The surface this nanobody covers on its target, a zeta toxin domain-containing protein from Pseudomonas graminis, takes in several strands, the helices beside them and some adjoining loops. The structures and binding effects described here may be plausible, but all are computed and none is measured.

Target: MLVLYVYQNPERAWEFVQAREKVEGRNIPMHGFVNQYFAAREVVNRLKYEFGHAVTVDIFIKNHDGSTKSYHQNIQQIDTHIPETYDRASLERRLNSSRFE

Starting nanobody: QVQLVESGGGLVQAGGSLRLSCAASGRTLSDYVFGWFRQAPGKERESVAAIFWLDGLTHYADSVKGRFTISRDNSKNTVYLQMNSLKPEDTAVYYCAAALGLFVFLPSAMDYWGQGTQVTVSS

A model of the two together, with the target as the first chain:
């Protein structure tokens, strides 16, 4: 099974979500967005743990403008490729401070 | 809102070709990842191919790499899946899907789904 993980800086991704809300009326609260951020990583990590070599993970790292910065095939851990490290509390604080953007 | 309408499924002989279409409606497609998923009888829904609308970058499951091609046509707001060298194990319902703000290309992470189109490959 091949799994594609797409990493975007979460402050930038949150900007896209907020802009979409104004245009489309679709609303995702900040806590829901933060949950999705961590849940996607947890799902991928669980699949690698349970199925090992039967699961191949590839990652795209996105630039701020949404273009692709880098692509890595058959990675073992997502965290070794992610440029930022957050826990839930620190990410929530970052997103709250960016509300005026 | 993105609305997805699939077409092009059918019955085909092994070694044959088929082209699926997914017409997308929406104001801004550029921020979306589009893709094809499939579900064979008795199996979990699995990813087949993905395309980033903005830069056209594509990604494929190993089982279809070299045989299937995902593409998009900006003028028609349509995503395609060209399926060549079809095998009986490609028999499934194929679903078009789309997501914004995606962190993983899995069924649970997709925001919008088409209704699905049956592809049957006979030996």
């Amino acid at each position: 099974m091949l799994v594609l993980y797409v990493y975007q800086n979460p402050e930038r991704a949150w900007e896209f979500v907020q802009a979409r809300e104004k245009v489309e009326g679709r609303n995702i609260p900040m806590h829901g967005f933060v949950n999705q951020y961590f849940a996607a990583r947890e799902v991928v990590n669980r699949l690698k743990y349970e199925f090992g070599h039967a699961v191949t993970v590839d990652i795209f790292i996105k630039n701020h403008d949404g273009s692709t910065k880098s692509y890595h095939q058959n990675i073992q851990q997502i965290d070794t490729h992610i440029p930022e490290t957050y826990d839930r509390a620190s990410l929530e604080r970052r997103l709250n401070s960016s509300r005026f953007e | 809102q993105v609305q997805l309408v699939e077409s092009g499924g059918g019955l085909v002989q092994a070694g044959g070709s088929l082209r699926l279409s997914c017409a997308a409606s929406g104001r801004t497609l550029s921020d979306y990842v589009f893709g094809w998923f499939r579900q064979a009888p008795g199996k979990e829904r699995e990813s087949v191919a993905a395309i980033f609308w903005l830069d056209g970058l594509t990604h494929y499951a190993d089982s279809v790499k070299g045989r299937f091609t995902i593409s998009r046509d900006n003028s028609k707001n349509t995503v395609y899946l060209q399926m060549n060298s079809l095998k009986p194990e490609d028999t499934a319902v194929y679903y078009c899907a789309a997501a914004l703000g995606l962190f993983v290309f899995l069924p649970s992470a997709m925001d919008y789904w088409g209704q699905g189109t049956q592809v049957t490959v006979s030996s």

Numbering runs sequentially along each chain, without antibody-specific conventions. Each step makes replacements in the template, meaning the best binder so far, and is judged against it.

Step 1 pairs Asp55Ser in CDR2 with Phe105His in CDR3. Asp55 hydrogen-bonds to target Thr68, while Phe105 lies against target Leu4 and bonds to it backbone to backbone. When these replacements are applied, contact with the target should weaken sharply. No reliable binding arrangement emerges, though a polar histidine may be a poor neighbor for leucine.

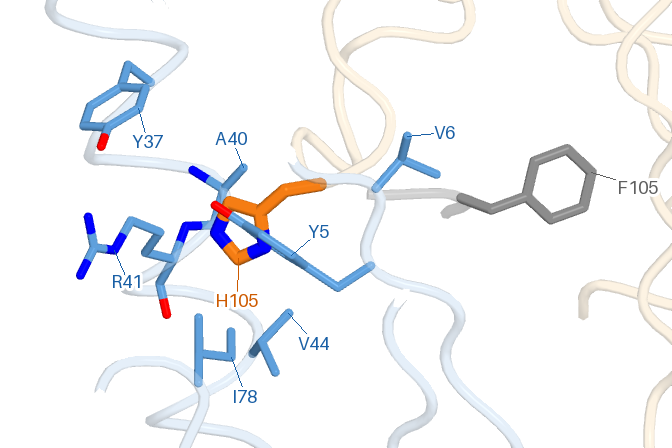
Phe105His, overlaid on the template's pose near target Tyr5, Val6 and Tyr37, with the old side chain gray, the new one orange and target residues blue. In every panel, a dashed line is a polar contact in that particular model; the text goes by what most predictions agree on, which may be fewer bonds.

Step 2 tries Phe52Tyr in CDR2 and Phe103Arg in CDR3. Phe52 rests on target Val6, Phe60 and Lys62. Phe103 sits against target Tyr5, Phe33 and Tyr37, with a main-chain hydrogen bond to Val6. The pair strongly disfavors binding in the prediction. Its placement is uncertain, but putting a charge among aromatic rings is a plausible cost.

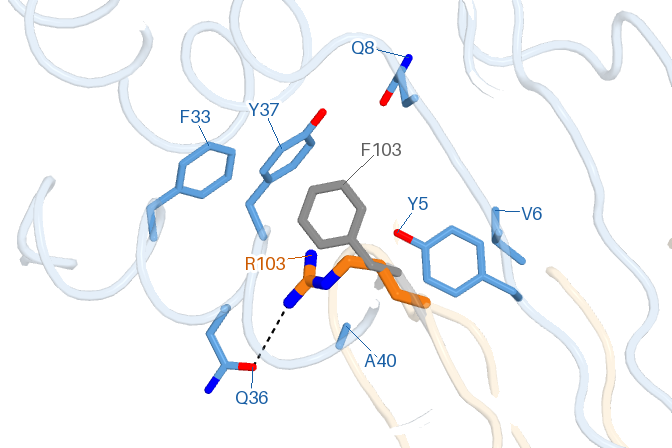
Phe103Arg beside target Tyr5, Phe33 and Tyr37.

Step 3 lengthens both Thr68's partner, through Asp55Glu, and the CDR3 residue touching target Ala40, through Val104Leu. Under these replacements, predicted affinity moves downward. The variant cannot be positioned dependably, so contacts do not explain the loss.

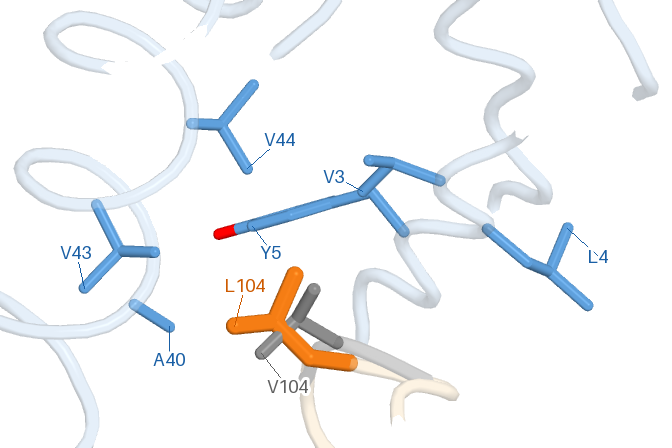
Val104Leu near target Ala40, Val43 and Val44.

Step 4 makes Leu100Ile and Leu102Ile in CDR3. Leu100 leans on target Arg20, and Leu102 only grazes target Val6. Honestly, this mutant looks like an improvement in the model, and it becomes the template. Ile100 now meets target Phe16, while Ile102 reaches Tyr7, Gln8, Pro10, Ala13 and Tyr37. Some contacts elsewhere go, including binder Phe103's with target Phe33. Isoleucine is the same size as leucine but branches closer to the backbone, which may seat the loop better.

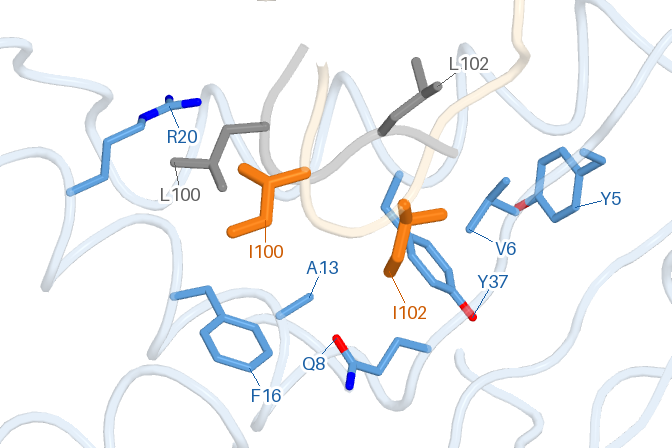
Leu100Ile and Leu102Ile with target Ala13, Phe16, Arg20 and Tyr37.

Step 5 combines Asp55Tyr and Phe103Leu. In this template, Asp55 bonds to both the backbone and side chain of target Thr68, and Phe103 touches and hydrogen-bonds to target Val6. Here the replacements lower predicted binding greatly. With no trustworthy structure, I can only suspect the loss of a compact hydrogen-bond acceptor, a broad ring, or both.

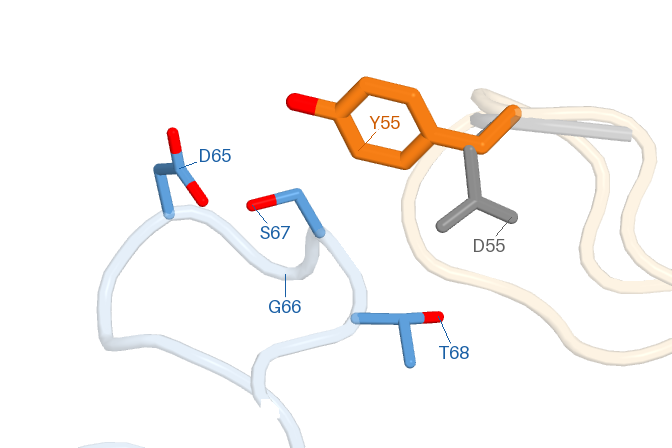
Asp55Tyr, overlaid on the template's pose beside target Asp65 through Thr68.

Step 6 brings Asp31Val in CDR1 and Ile100Met. Both existing residues touch target Phe16, and Asp31's backbone also bonds to target Lys62. Introduced into the template, the pair produces a large loss in computed binding. The model settles on no clear complex, leaving it open which of Phe16's neighbors matters more.

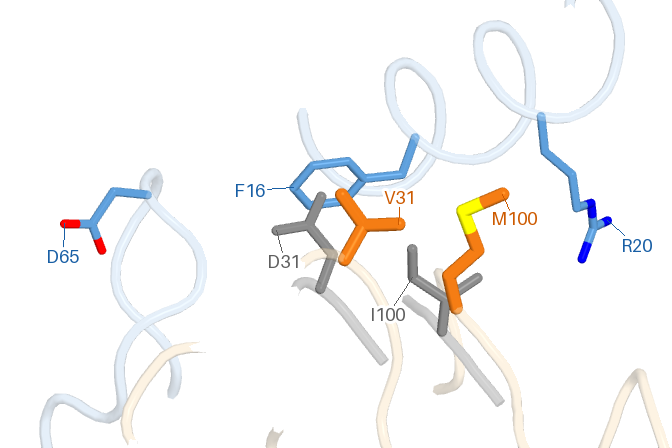
Asp31Val and Ile100Met around target Phe16, Arg20 and Asp65.

Step 7 tests Phe105Arg and Leu106Phe in CDR3. Phe105 holds its ring and backbone against target Leu4, whereas Leu106 just brushes target Val43. With these applied, contact with the target should weaken drastically. The geometry is unresolved, but as in step 1, a polar side chain may suit Leu4 badly.

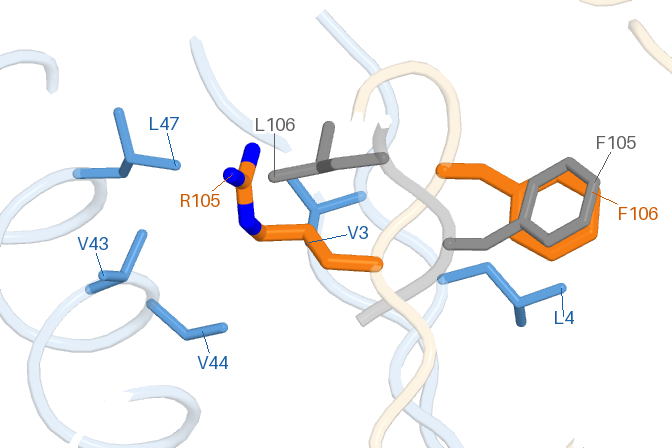
Phe105Arg and Leu106Phe near target Leu4, Val43 and Val44.

Step 8 couples Ile102Gly with Val104Leu. Ile102 covers the target patch from Tyr7 to Ala13, plus Tyr37, and Val104 contacts target Tyr5, Ala40 and Val44. These replacements are predicted to disfavor binding. Gly102 retains only a glancing touch on Val6, and Leu104 trades Val44 for Val43. Lost packing and a floppier loop probably outweigh the gains, which include a salt bridge from binder Asp55 to target Lys62.

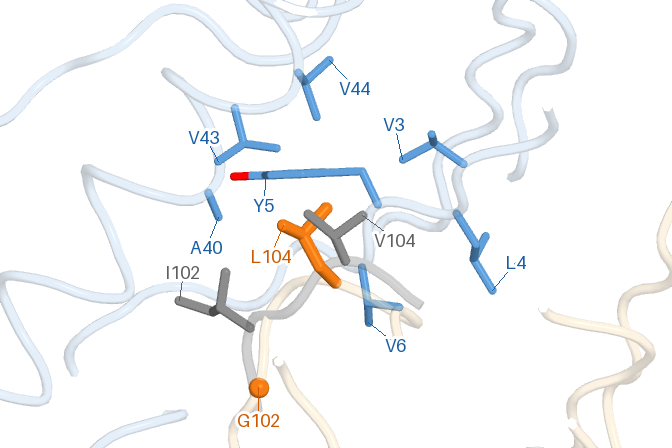
Ile102Gly and Val104Leu with target Tyr5, Val6, Ala40 and Val43.

Step 9 makes Phe105Tyr, at the Leu4 contact, and Asp111Tyr, also in CDR3. Asp111 forms salt bridges with target Arg20 and Arg26. Under this pair, modelled affinity moves upward, and both are carried forward. Tyr105 preserves the packing and backbone bond with Leu4. Tyr111 gives up the salt bridges and lies against target Arg26 and Ile28, while binder Phe103 picks up target Pro10 and Ala13. Exposed salt bridges often contribute little because water competes for the charges, so a ring covering arginine and isoleucine may be worth more.

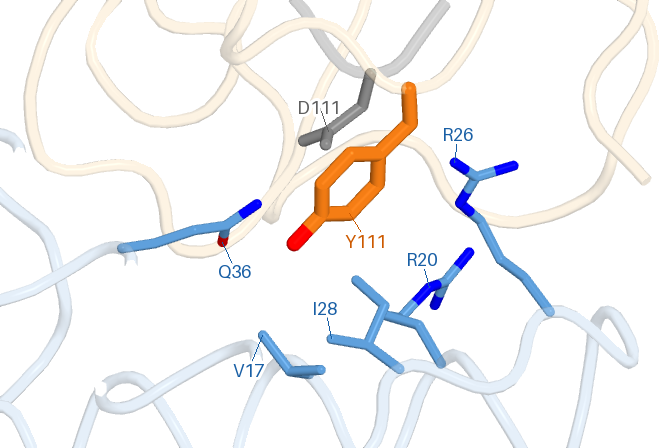
Asp111Tyr beside target Arg20, Arg26 and Ile28.

Step 10 tries Phe103Leu and Tyr111His. Phe103 now spans target Pro10, Ala13, Phe33 and Tyr37, and Tyr111 covers Arg26 and Ile28. Honestly, the mutant looks like a big step backward in the prediction. Leu103 keeps the backbone bond to Val6 but packs only against Tyr37, and His111 touches Arg20 in place of tyrosine's partners. Both side chains seem too small to fill their sites.

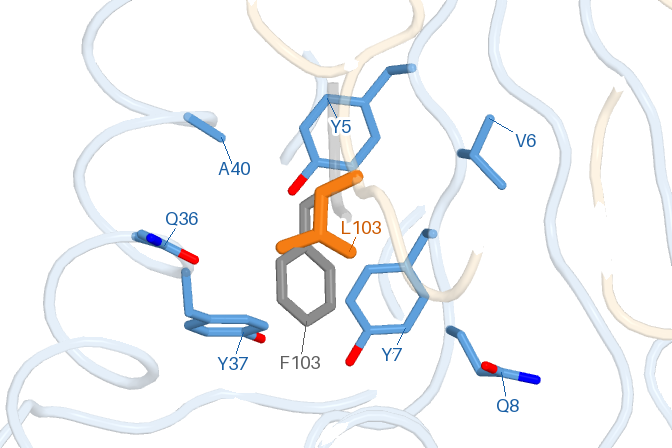
Phe103Leu near target Val6, Tyr37 and Ala40.

Step 11 makes Asp31Trp, Leu57Met, His59Val and Phe103Ile. Asp31 touches target Phe16 and forms a salt bridge with Arg20. In CDR2, Leu57 contacts target Phe60 and Thr68, while His59 rests on target Leu2, Leu4, Phe60 and Tyr71 and hydrogen-bonds to Asp58. Phe103 sits as before. Here the set lowers expected binding steeply. Met57 keeps leucine's partners, but Trp31 loses the salt bridge despite reaching target Asp65, Val59 loses Leu2 and Asp58, and Ile103 retains only its backbone bond. Any of those losses could contribute.

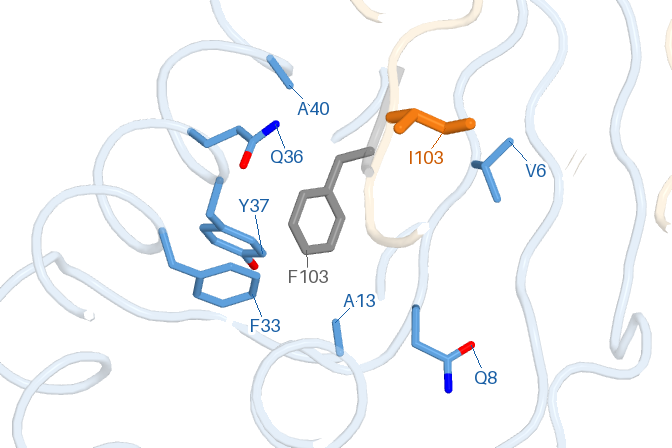
Phe103Ile with target Val6, Ala13, Phe33 and Tyr37.

Step 12 pairs Asp31Ile, at the Phe16 and Arg20 contact, with Val104Trp, where valine meets target Ala40. Introduced into the template, they produce a heavy predicted loss in binding. No convincing arrangement appears. Isoleucine cannot form the salt bridge, and tryptophan may be too bulky against that helix.

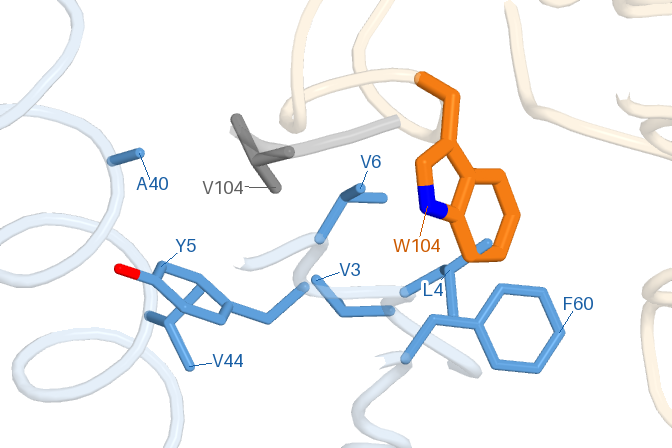
Val104Trp, overlaid on the template's pose near target Tyr5, Ala40 and Val44.

Step 13 tests Gly101Gln and Tyr111Ile in CDR3. Gly101 skims target Ala13, Val17 and Phe33, and Tyr111 lies on Arg26 and Ile28. When these are applied, contact with the target should weaken markedly. The binder's position is again uncertain. There may be no room for a side chain at 101, or the ring at 111 may be missed.

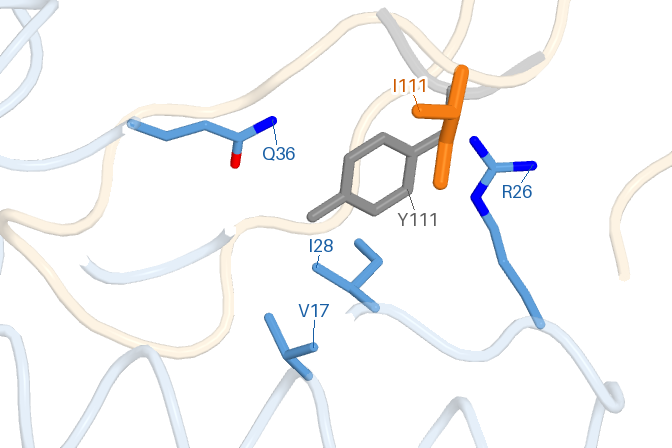
Tyr111Ile, overlaid on the template's pose beside target Val17, Arg26 and Ile28.

Step 14 combines Leu57Val, Phe103Tyr, Leu106Gln and Tyr111Trp. On the target, Leu57 touches Phe60 and Thr68, Phe103 spans Pro10, Ala13, Phe33 and Tyr37, Leu106 grazes Met1 and Val43, and Tyr111 covers Arg26 and Ile28. Together the replacements favor binding in the model, giving a new template. Tyr103 nestles among target Tyr5, Tyr7, Phe33 and Tyr37, keeps the Val6 bond and hydrogen-bonds to the backbone of Gln8. Trp111 extends its coverage to Val17 and Arg20, and binder Gly101 gains a backbone bond to target Gln36. Val57 keeps only Phe60, and Gln106 has no lasting contact. The added hydroxyl and larger ring are likely contributors, though neither is tested alone.

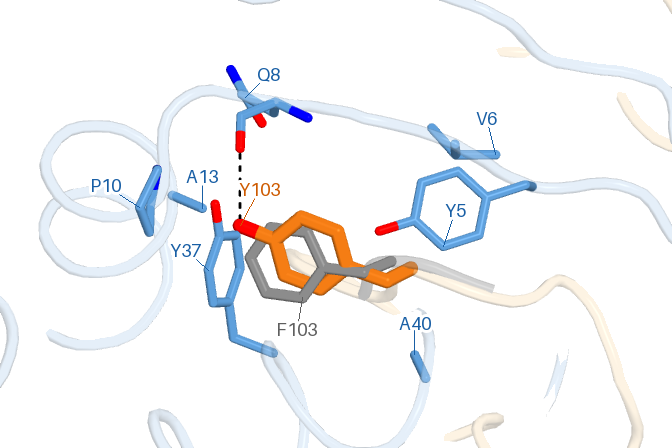
Phe103Tyr with target Tyr5, Val6, Gln8 and Tyr37.

Step 15 makes His59Phe and Tyr103Leu. His59 combines packing around target Leu4 and Phe60 with its bond to Asp58, and Tyr103 occupies the aromatic site just described. Under these replacements, computed affinity moves far downward. Phe59 keeps the packing but cannot hydrogen-bond to Asp58. Leu103 still bonds to Val6 and touches Tyr37 and Ala40, but loses the other rings and Gln8. Shedding both polar anchors and aromatic packing probably accounts for the drop.

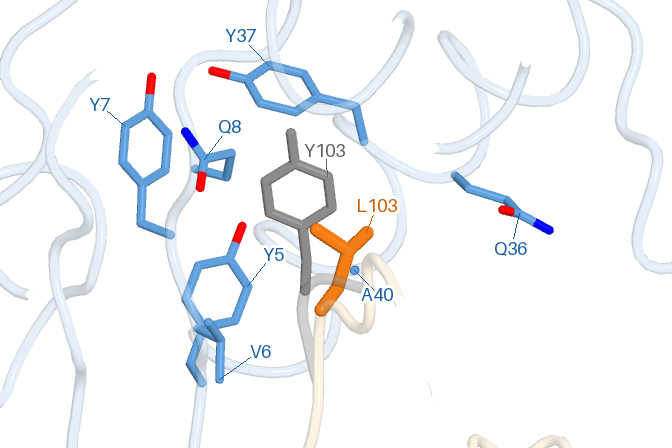
Tyr103Leu near target Tyr5, Gln8, Tyr37 and Ala40.

Step 16 tries Thr58Val in CDR2 and Tyr112Leu in CDR3. Thr58 scarcely reaches target Phe60, while Tyr112 hydrogen-bonds to target Glu24. Honestly, this mutant looks like a major setback in the prediction. It yields no dependable structure, although leucine has no hydroxyl to offer Glu24.

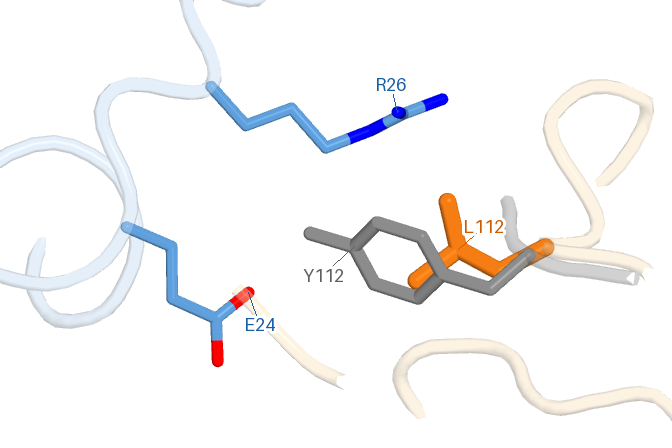
Tyr112Leu, overlaid on the template's pose beside target Glu24 and Arg26.

The best design overall comes from step 14 and carries Leu57Val, Leu100Ile, Leu102Ile, Phe103Tyr, Phe105Tyr, Leu106Gln and Asp111Trp. It is predicted to bind far better than the start, with moderate confidence in the modelled interface.

Final nanobody: QVQLVESGGGLVQAGGSLRLSCAASGRTLSDYVFGWFRQAPGKERESVAAIFWLDGVTHYADSVKGRFTISRDNSKNTVYLQMNSLKPEDTAVYYCAAAIGIYVYQPSAMWYWGQGTQVTVSS

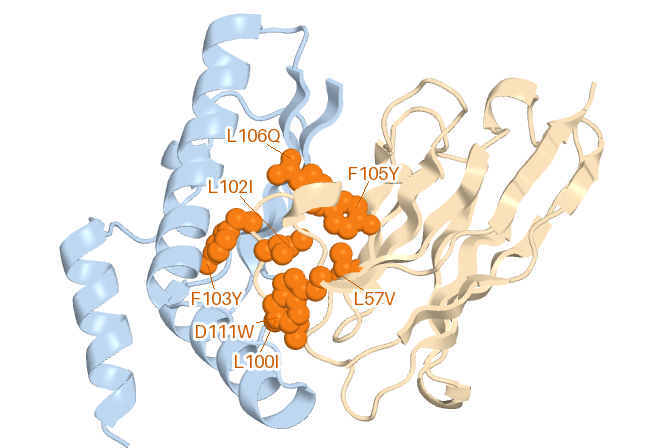
The whole final complex, with the target pale blue, the binder pale orange and side chains that differ from the start as orange spheres.

Because replacements always come in groups, the preferences at single positions are inferences. The predictions favor a CDR3 whose backbone pairs with the target strand at Leu4 and Val6, with tyrosine at binder 103 filling the aromatic site and tyrosine or phenylalanine at 105 covering Leu4. They also favor a large ring at 111, with tryptophan reaching furthest across target Val17, Arg20, Arg26 and Ile28. Glycine at 101 and valine at 104 appear to suit close quarters. Isoleucine at 100 and 102 accompanies a gain, although Ile102 makes no steady contact in the final model.

Around that core, the predictions favor keeping binder Phe52 against target Val6 and Phe60, along with the polar pairs: binder Asp31 with target Arg20, Asp55 with Thr68, His59 with Asp58 and Tyr112 with Glu24. They argue against aliphatic side chains at 103, arginine at 103 or 105, histidine at 105 or 111, extra bulk at 101 or 104, and hydrophobic replacements that erase those polar pairs.